Engineer: An arginine on one of the target's helices meets the nanobody through both its charge and its hydrocarbon stem. The target is a TfoX N-terminal domain-containing protein from Lysobacter.

Target: MPDSKPPRHIPRDGAFSGLSMPAVAHLLADGDRIVGGIARRYGEYALVLGGRVMASTESPGMAIAMLRHARVTLSSGPVPLSIDIAPDLQLPAMEEAASEGMELEAWLAALETERRERADGRGATRQ

Starting nanobody: QVKLQESGGGLVQPGGSLRLSCASSVPLDSIFLFGWYRQAPGKQRELVAGILLDGSTNYADSVKGRFTISRDDAKNTVFLQMNSLTTEDTAVYYCNAVRYEGWDFPHYWGQGTQVTVSS

Predicted starting complex, target first:
């Protein structure tokens, strides 16, 4: 019987409630209440909203882009939302952007375009 | 595809109460944000209340203390309890759900239910 993965290290700080994964970014309501963020796991970055993993990516830049998109989508909601990004996410994203020959903000804009195109392609394939 | 159906609207006198329901065609744990919005004639649609998957809630200042959003996962239904209604609450009320769908968070909307507060 193939068995489960080795036990994960469970950090005491920065972890999301109900998840055993360290947080590298937070989505904040009212400036201080954690409602989501990005967790680090097994060489991947997971988007967490409401205590649930919603998506994962190996790209630190795409993780930030997805979190920014979530913030924009949710900001039509009842409270202002903000993002707090730890160096453990920001530095790898800057390195990724540099490998593409870009500053971080330009790289994130390109990734948002890619995200939108994937969403549009999902709609287009329905015809 | 997520289909949402609002119910519970109607005519009520000032100071009265109504409870709106929003039935979802999918389990609520696949939806990370529900919102109630309203649109009065000649006005833009505005957010009234929201509830996240973790149960946390937020409200527009104009309804805070009078309205309560809640969810019942067993019934696949989100509710808006509306107390101490005034004529300013007259509007079509819409349910909104935000779902994760592969690199995007599309919004789904119901068709709306009319709430009319008049003496």
């Amino acid at each position: 019987m193939p068995d489960s993965k080795p036990p994960r290290h469970i950090p005491r700080d920065g972890a999301f409630s109900g998840l055993s994964m360290p947080a590298v970014a937070h989505l904040l309501a009212d400036g201080d209440r954690i409602v989501g963020g990005i967790a680090r796991r097994y060489g991947e970055y997971a988007l967490v909203l409401g205590g649930r993993v919603m998506a994962s990516t190996e790209s630190p830049g795409m993780a930030i882009a997805m979190l920014r998109h979530a913030r924009v989508t949710l900001s039509s909601g009842p409270v202002p939302l903000s993002i707090d990004i730890a160096p453990d996410l920001q530095l790898p994203a800057m390195e990724e952007a540099a490998s593409e020959g870009m500053e971080l903000e330009a790289w994130l804009a390109a990734l948002e375009t890619e995200r939108r195109e994937r969403a549009d392609g999902r709609g287009a394939t329905r015809q | 595809q997520v289909k949402l159906q609002e119910s519970g609207g109607g005519l009520v006198q000032p100071g009265g109460s109504l409870r709106l329901s929003c039935a979802s065609s999918v389990p609520l744990d696949s939806i990370f944000l529900f919102g109630w919005y309203r649109q009065a004639p000649g006005k833009q649609r505005e957010l009234v209340a929201g509830i996240l998957l973790d149960g946390s809630t937020n409200y527009a200042d104009s309804v805070k203390g009078r309205f309560t959003i809640s969810r019942d996962d067993a019934k696949n239904t989100v509710f808006l309890q509306m107390n101490s209604l005034t004529t300013e609450d007259t509007a079509v009320y819409y349910c909104n759900a935000v779902r994760y769908e592969g690199w995007d968070f599309p919004h789904y909307w119901g068709q709306g239910t009319q709430v009319t507060v008049s003496s």

What surrounds that arginine?

Analyst: It is target R115, which pairs with binder D104 and lies against W103, both in CDR3. Nearby, binder F105 sits among target L49, H69, A70 and T73. Numbering is sequential along each chain, with no antibody scheme. All structures and outcomes here are computed predictions, untested by experiment.

Engineer: Is the effect of G102N, in the binder's CDR3, on affinity positive, negative or null?

Analyst: Positive, as predicted. Glycine has no steady partner, whereas asparagine rests against target R122 and hydrogen-bonds to it, which probably explains the gain. This becomes the best design so far.

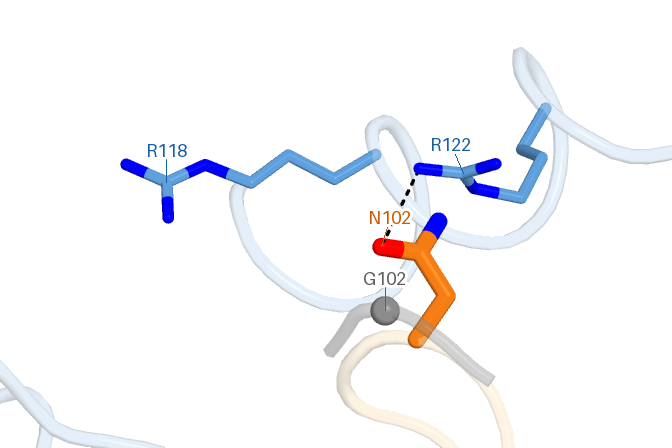
G102N near target R118 and R122, with the old side chain gray, the new one orange and target residues blue. The close-ups each come from a single predicted structure, whose polar contacts are dashed; the discussion ignores those that don't recur across predictions.

Engineer: Are S56A, N96K and Y100D harmful or helpful to the complex?

Analyst: Very harmful in the prediction, which yields no reliable binding mode, so they are dropped. Binder S56 hydrogen-bonds to target R33, and Y100 covers target L47, M54, A55 and M66; N96 has no steady contact. A small charged aspartate probably suits that greasy patch poorly, though the mutations can't be separated.

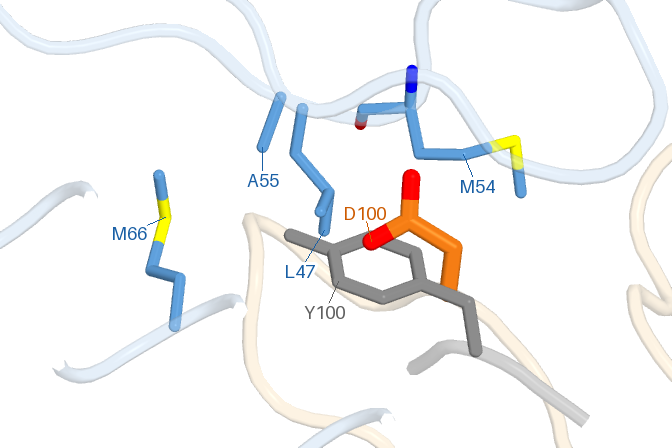
Y100D with target L47, M54, A55 and M66.

Engineer: Any binding benefit from N58L with F105Q?

Analyst: None. They are a large predicted liability, leaving the complex unresolved. Binder N58, in CDR2, lies against target P78 and V79. Glutamine at 105 would put a polar amide where the ring meets target L49 and A70, a plausible but unisolated cause.

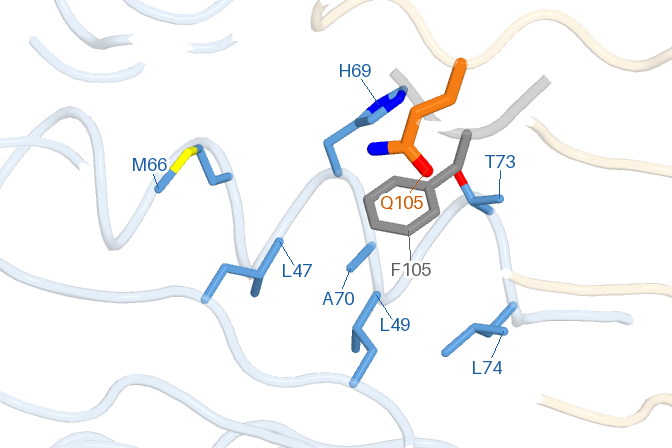
F105Q with target L49, H69, A70, T73 and neighbors.

Engineer: Which way do L53S, D54E and W103L move affinity?

Analyst: Down, by prediction. Binder W103 spans target A55, S56, T57, M62 and M66. Of these, leucine keeps only M66, and its backbone hydrogen bond moves from target R115 to H69. In CDR2, S53 just grazes target G50, while E54 reaches target V35. The binder shifts and N102 stops leaning on target R122, so the cost may be spread widely. G102N alone stays ahead.

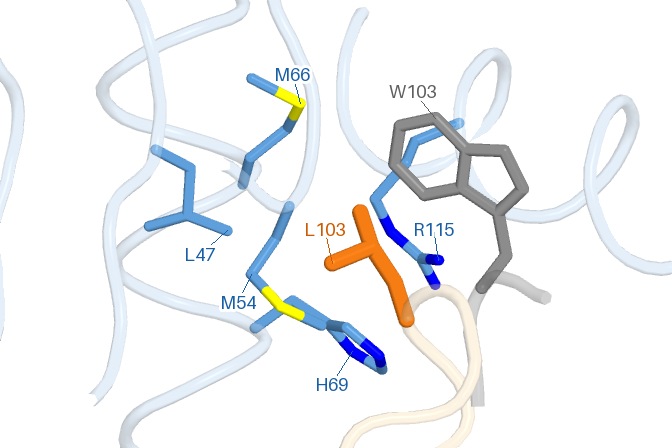
W103L with target M66, H69 and R115, the old binder laid onto the new pose.

Engineer: Do F32Y, L52T and N96L hurt or help?

Analyst: Neither; the prediction is roughly neutral, and they aren't kept. In CDR1, Y32 retains target L49 and L74 but loses V35. Binder T52 gives up target V79, and position 96 still has no steady partner. New contacts, including binder L53 against target R52, may offset the losses.

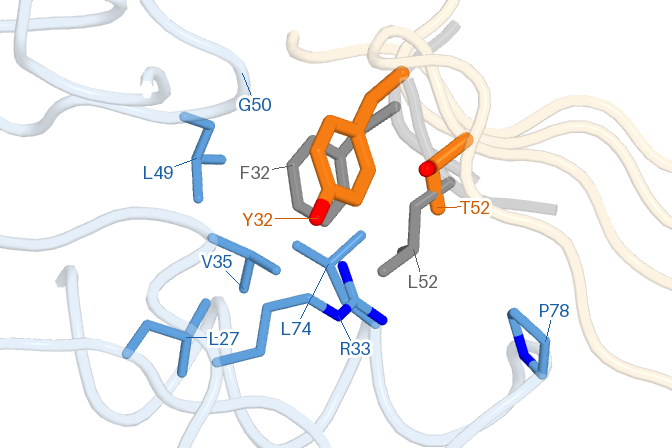
F32Y and L52T with target V35, L49, L74 and neighbors.

Engineer: Is anything gained from L33R, W103G and H107S?

Analyst: No, they are a predicted liability. Binder R33 trades leucine's nonpolar contact with target L74 for a backbone hydrogen bond there and contact with target P78. S107 loses histidine's faint touch on target T73 and S76. G103 keeps the backbone bond to target R115, but has no side chain to cover the surface, which may be the main cost.

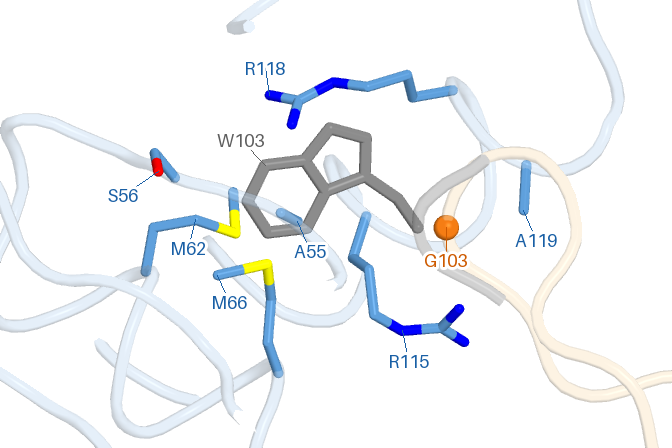
W103G with target A55, M62, M66 and R115.

Engineer: What is the effect of D104M and H107R on affinity?

Analyst: Strongly negative in the model, with no trustworthy placement of the binder. Methionine can't reproduce D104's salt bridge to target R115 and is a poor substitute in its hydrogen bond to target H69. That is a likely cause, though arginine also adds bulk and charge at 107, near target T73.

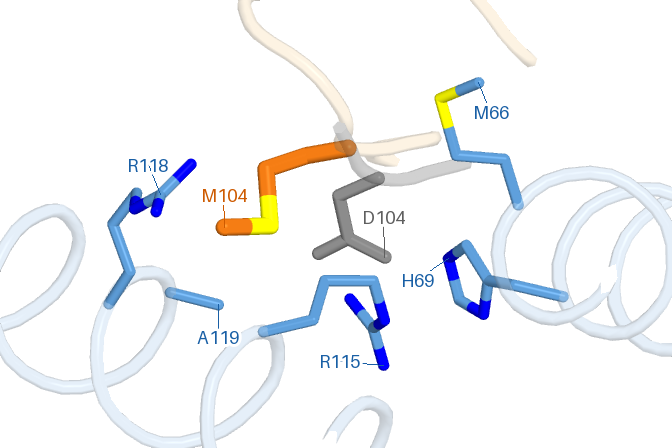
D104M with target H69, R115 and A119.

Engineer: Are D29E, L52G and Y59F harmful or helpful?

Analyst: They are predicted to be very harmful; no convincing complex forms. Binder D29 makes a salt bridge with target R52, L52 meets target V79, and Y59 skims target P78. The other mutations are conservative, so I suspect glycine, which removes a side chain and may loosen CDR2.

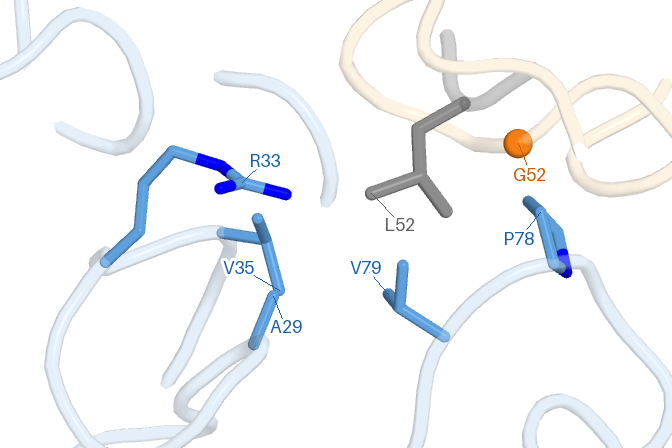
L52G with target V35, P78 and V79.

Engineer: Any benefit from F32I, N96I and Y100T?

Analyst: None, and the predicted loss is large, with the binder's position left uncertain. Binder F32 touches target V35, L49 and L74, while Y100 covers the patch around target M54. Short, branched side chains may not replace that aromatic coverage. N96 has no steady contact to lose.

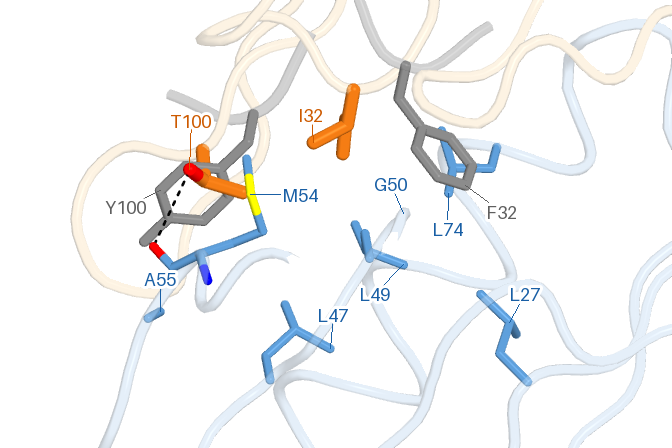
F32I and Y100T with target L49, M54, A55 and L74.

Engineer: Is the effect of G50I with Y100R positive, negative or null?

Analyst: Strongly negative, as computed, without a dependable binding mode. Binder G50 lies close to target P78, where isoleucine might crowd it. Arginine at 100 brings charge to the nonpolar patch around target M54. Either could be responsible, and the best design so far still carries only G102N.

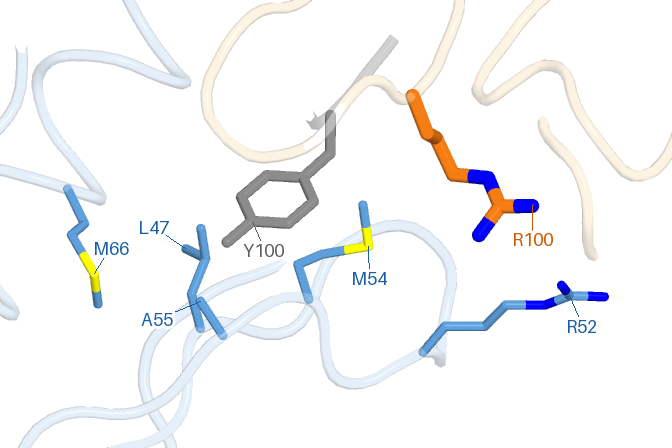
Y100R with target L47, M54, A55 and M66.

Engineer: Do F32L, L52F and N58L harm or help the complex?

Analyst: They help greatly in the prediction, giving a new best design so far. The binder shifts: L32 keeps target L49 and L74, F52 leaves target V79 for V35 and G50, and L58 holds V79. Framework residues E46 and L47 reach target P78 and V79, respectively. Better nonpolar fit seems to outweigh losing the salt bridge to target R52 and the hydrogen bond to target R33. No single mutation earns the credit, but N58L's presence here points to F105Q in their earlier pairing.

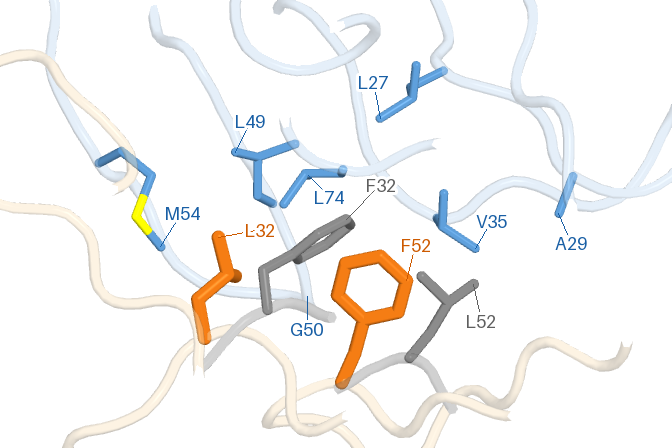
F32L and L52F with target V35, L49, G50 and L74.

Engineer: On that background, any binding benefit from D104E and H107Y?

Analyst: None; they are a predicted liability. Binder E104 keeps its bonds to target H69 and R115 and adds contact with A119, while Y107 still bonds to target T73's backbone. Those contacts don't explain the decline. It may reflect binder L33 and V98 leaving target L74, and W103 leaving target P11.

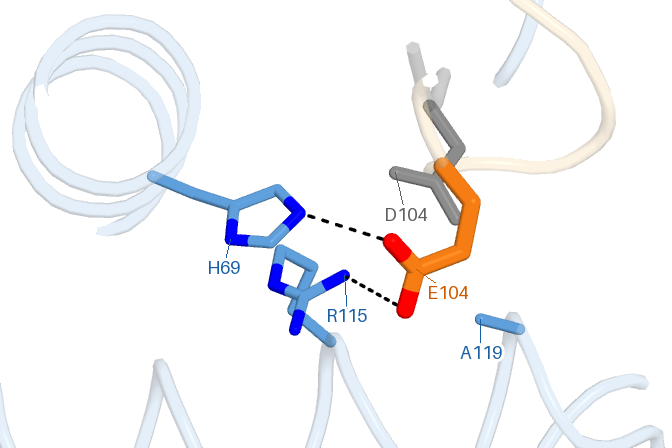
D104E with target H69, R115 and A119.

Engineer: How do V98I, Y100R and N102I affect affinity?

Analyst: Very negatively, the model predicts. In the best design so far, binder Y100 hydrogen-bonds to target D13 and N102 to the backbone of target A119. Both bonds vanish: R100 retains just target M54, and I102 only brushes target M66 and R122. Binder I98 moves from target L74 to T73, and L32 also loses L74. These losses probably add up.

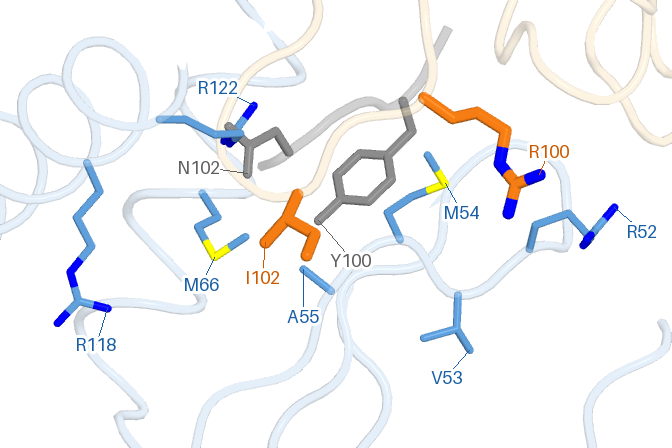
Y100R and N102I with target M54, M66, R118 and R122.

Engineer: Is L53V with W103L harmful or helpful?

Analyst: Helpful by prediction, and both carry forward. Binder V53 keeps target R52 and adds G50. In this pose, W103 faces target I10, P11, D13 and R118. Leucine gives up I10 and the D13 hydrogen bond, but lies along P11, R115 and R118 and keeps the backbone bond to R115. Binder N102 gains a bond to target R118's backbone. W103L earlier appeared in a weaker design, so its value may depend on the pose and accompanying mutations.

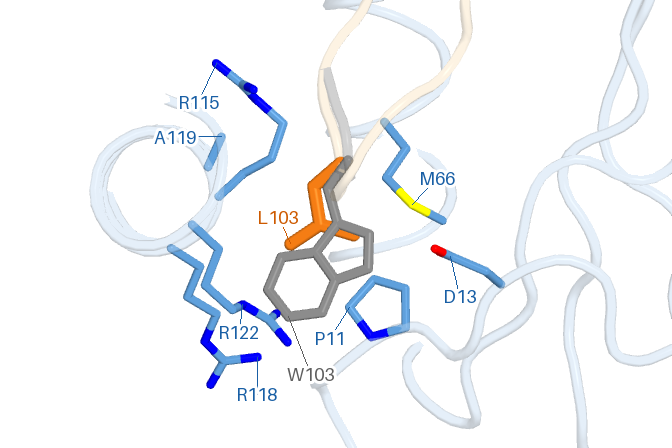
W103L with target P11, D13, R115 and R118.

Engineer: Any benefit from D54N and F105M?

Analyst: No predicted benefit or harm, so they aren't kept. Binder N54 adds a hydrogen bond to target G50's backbone. M105 retains target H69, A70 and T73 and trades L49 for L74, suggesting that another large nonpolar side chain can serve here. Binder D104 and H107 each lose a hydrogen bond, perhaps cancelling any gain.

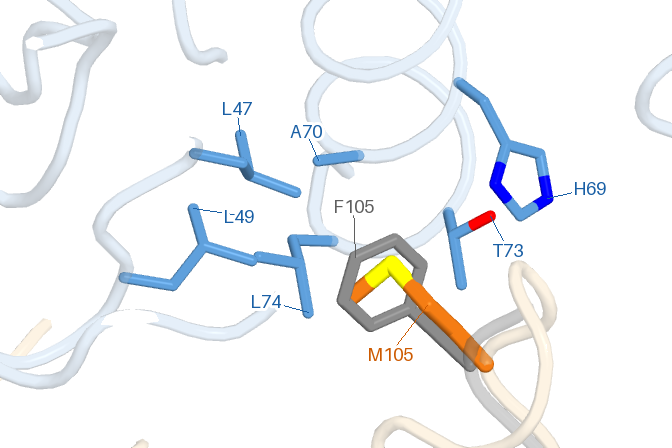
F105M with target L49, H69, A70, T73 and L74.

Engineer: Which design comes out best overall?

Analyst: The one combining F32L, L52F, L53V, N58L, G102N and W103L. It is predicted to bind far better than the start, with a confidently modelled interface.

Final nanobody: QVKLQESGGGLVQPGGSLRLSCASSVPLDSILLFGWYRQAPGKQRELVAGIFVDGSTLYADSVKGRFTISRDDAKNTVFLQMNSLTTEDTAVYYCNAVRYENLDFPHYWGQGTQVTVSS

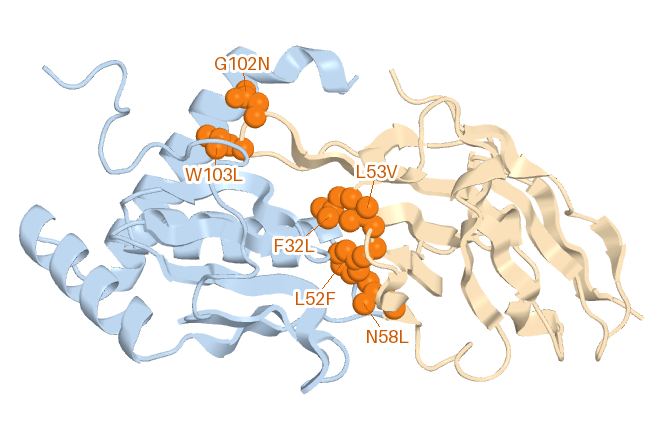
The final complex, with the target pale blue, the binder pale orange and side chains that differ from the start as orange spheres.

Engineer: What does this target want from a binder?

Analyst: The predictions favor nonpolar coverage of target V35, L49, L74 and V79, supplied by binder L32, L33, F52, L58 and V98, with compact V53 beside target G50 and R52.

In CDR3, they favor tyrosine at 100 over target M54 and D13, and asparagine at 102 for hydrogen bonding. Position 103 suits a sizeable nonpolar side chain along target R115 and R118, with leucine in the best design. Aspartate at 104 pairs with target R115 and H69, phenylalanine or methionine at 105 sits against target A70 and T73, and histidine at 107 bonds to T73.

They argue against replacing Y100 or D104, putting a polar side chain at 105, or cutting 52 or 103 down to glycine, though each of those warnings comes from mutations made in combination.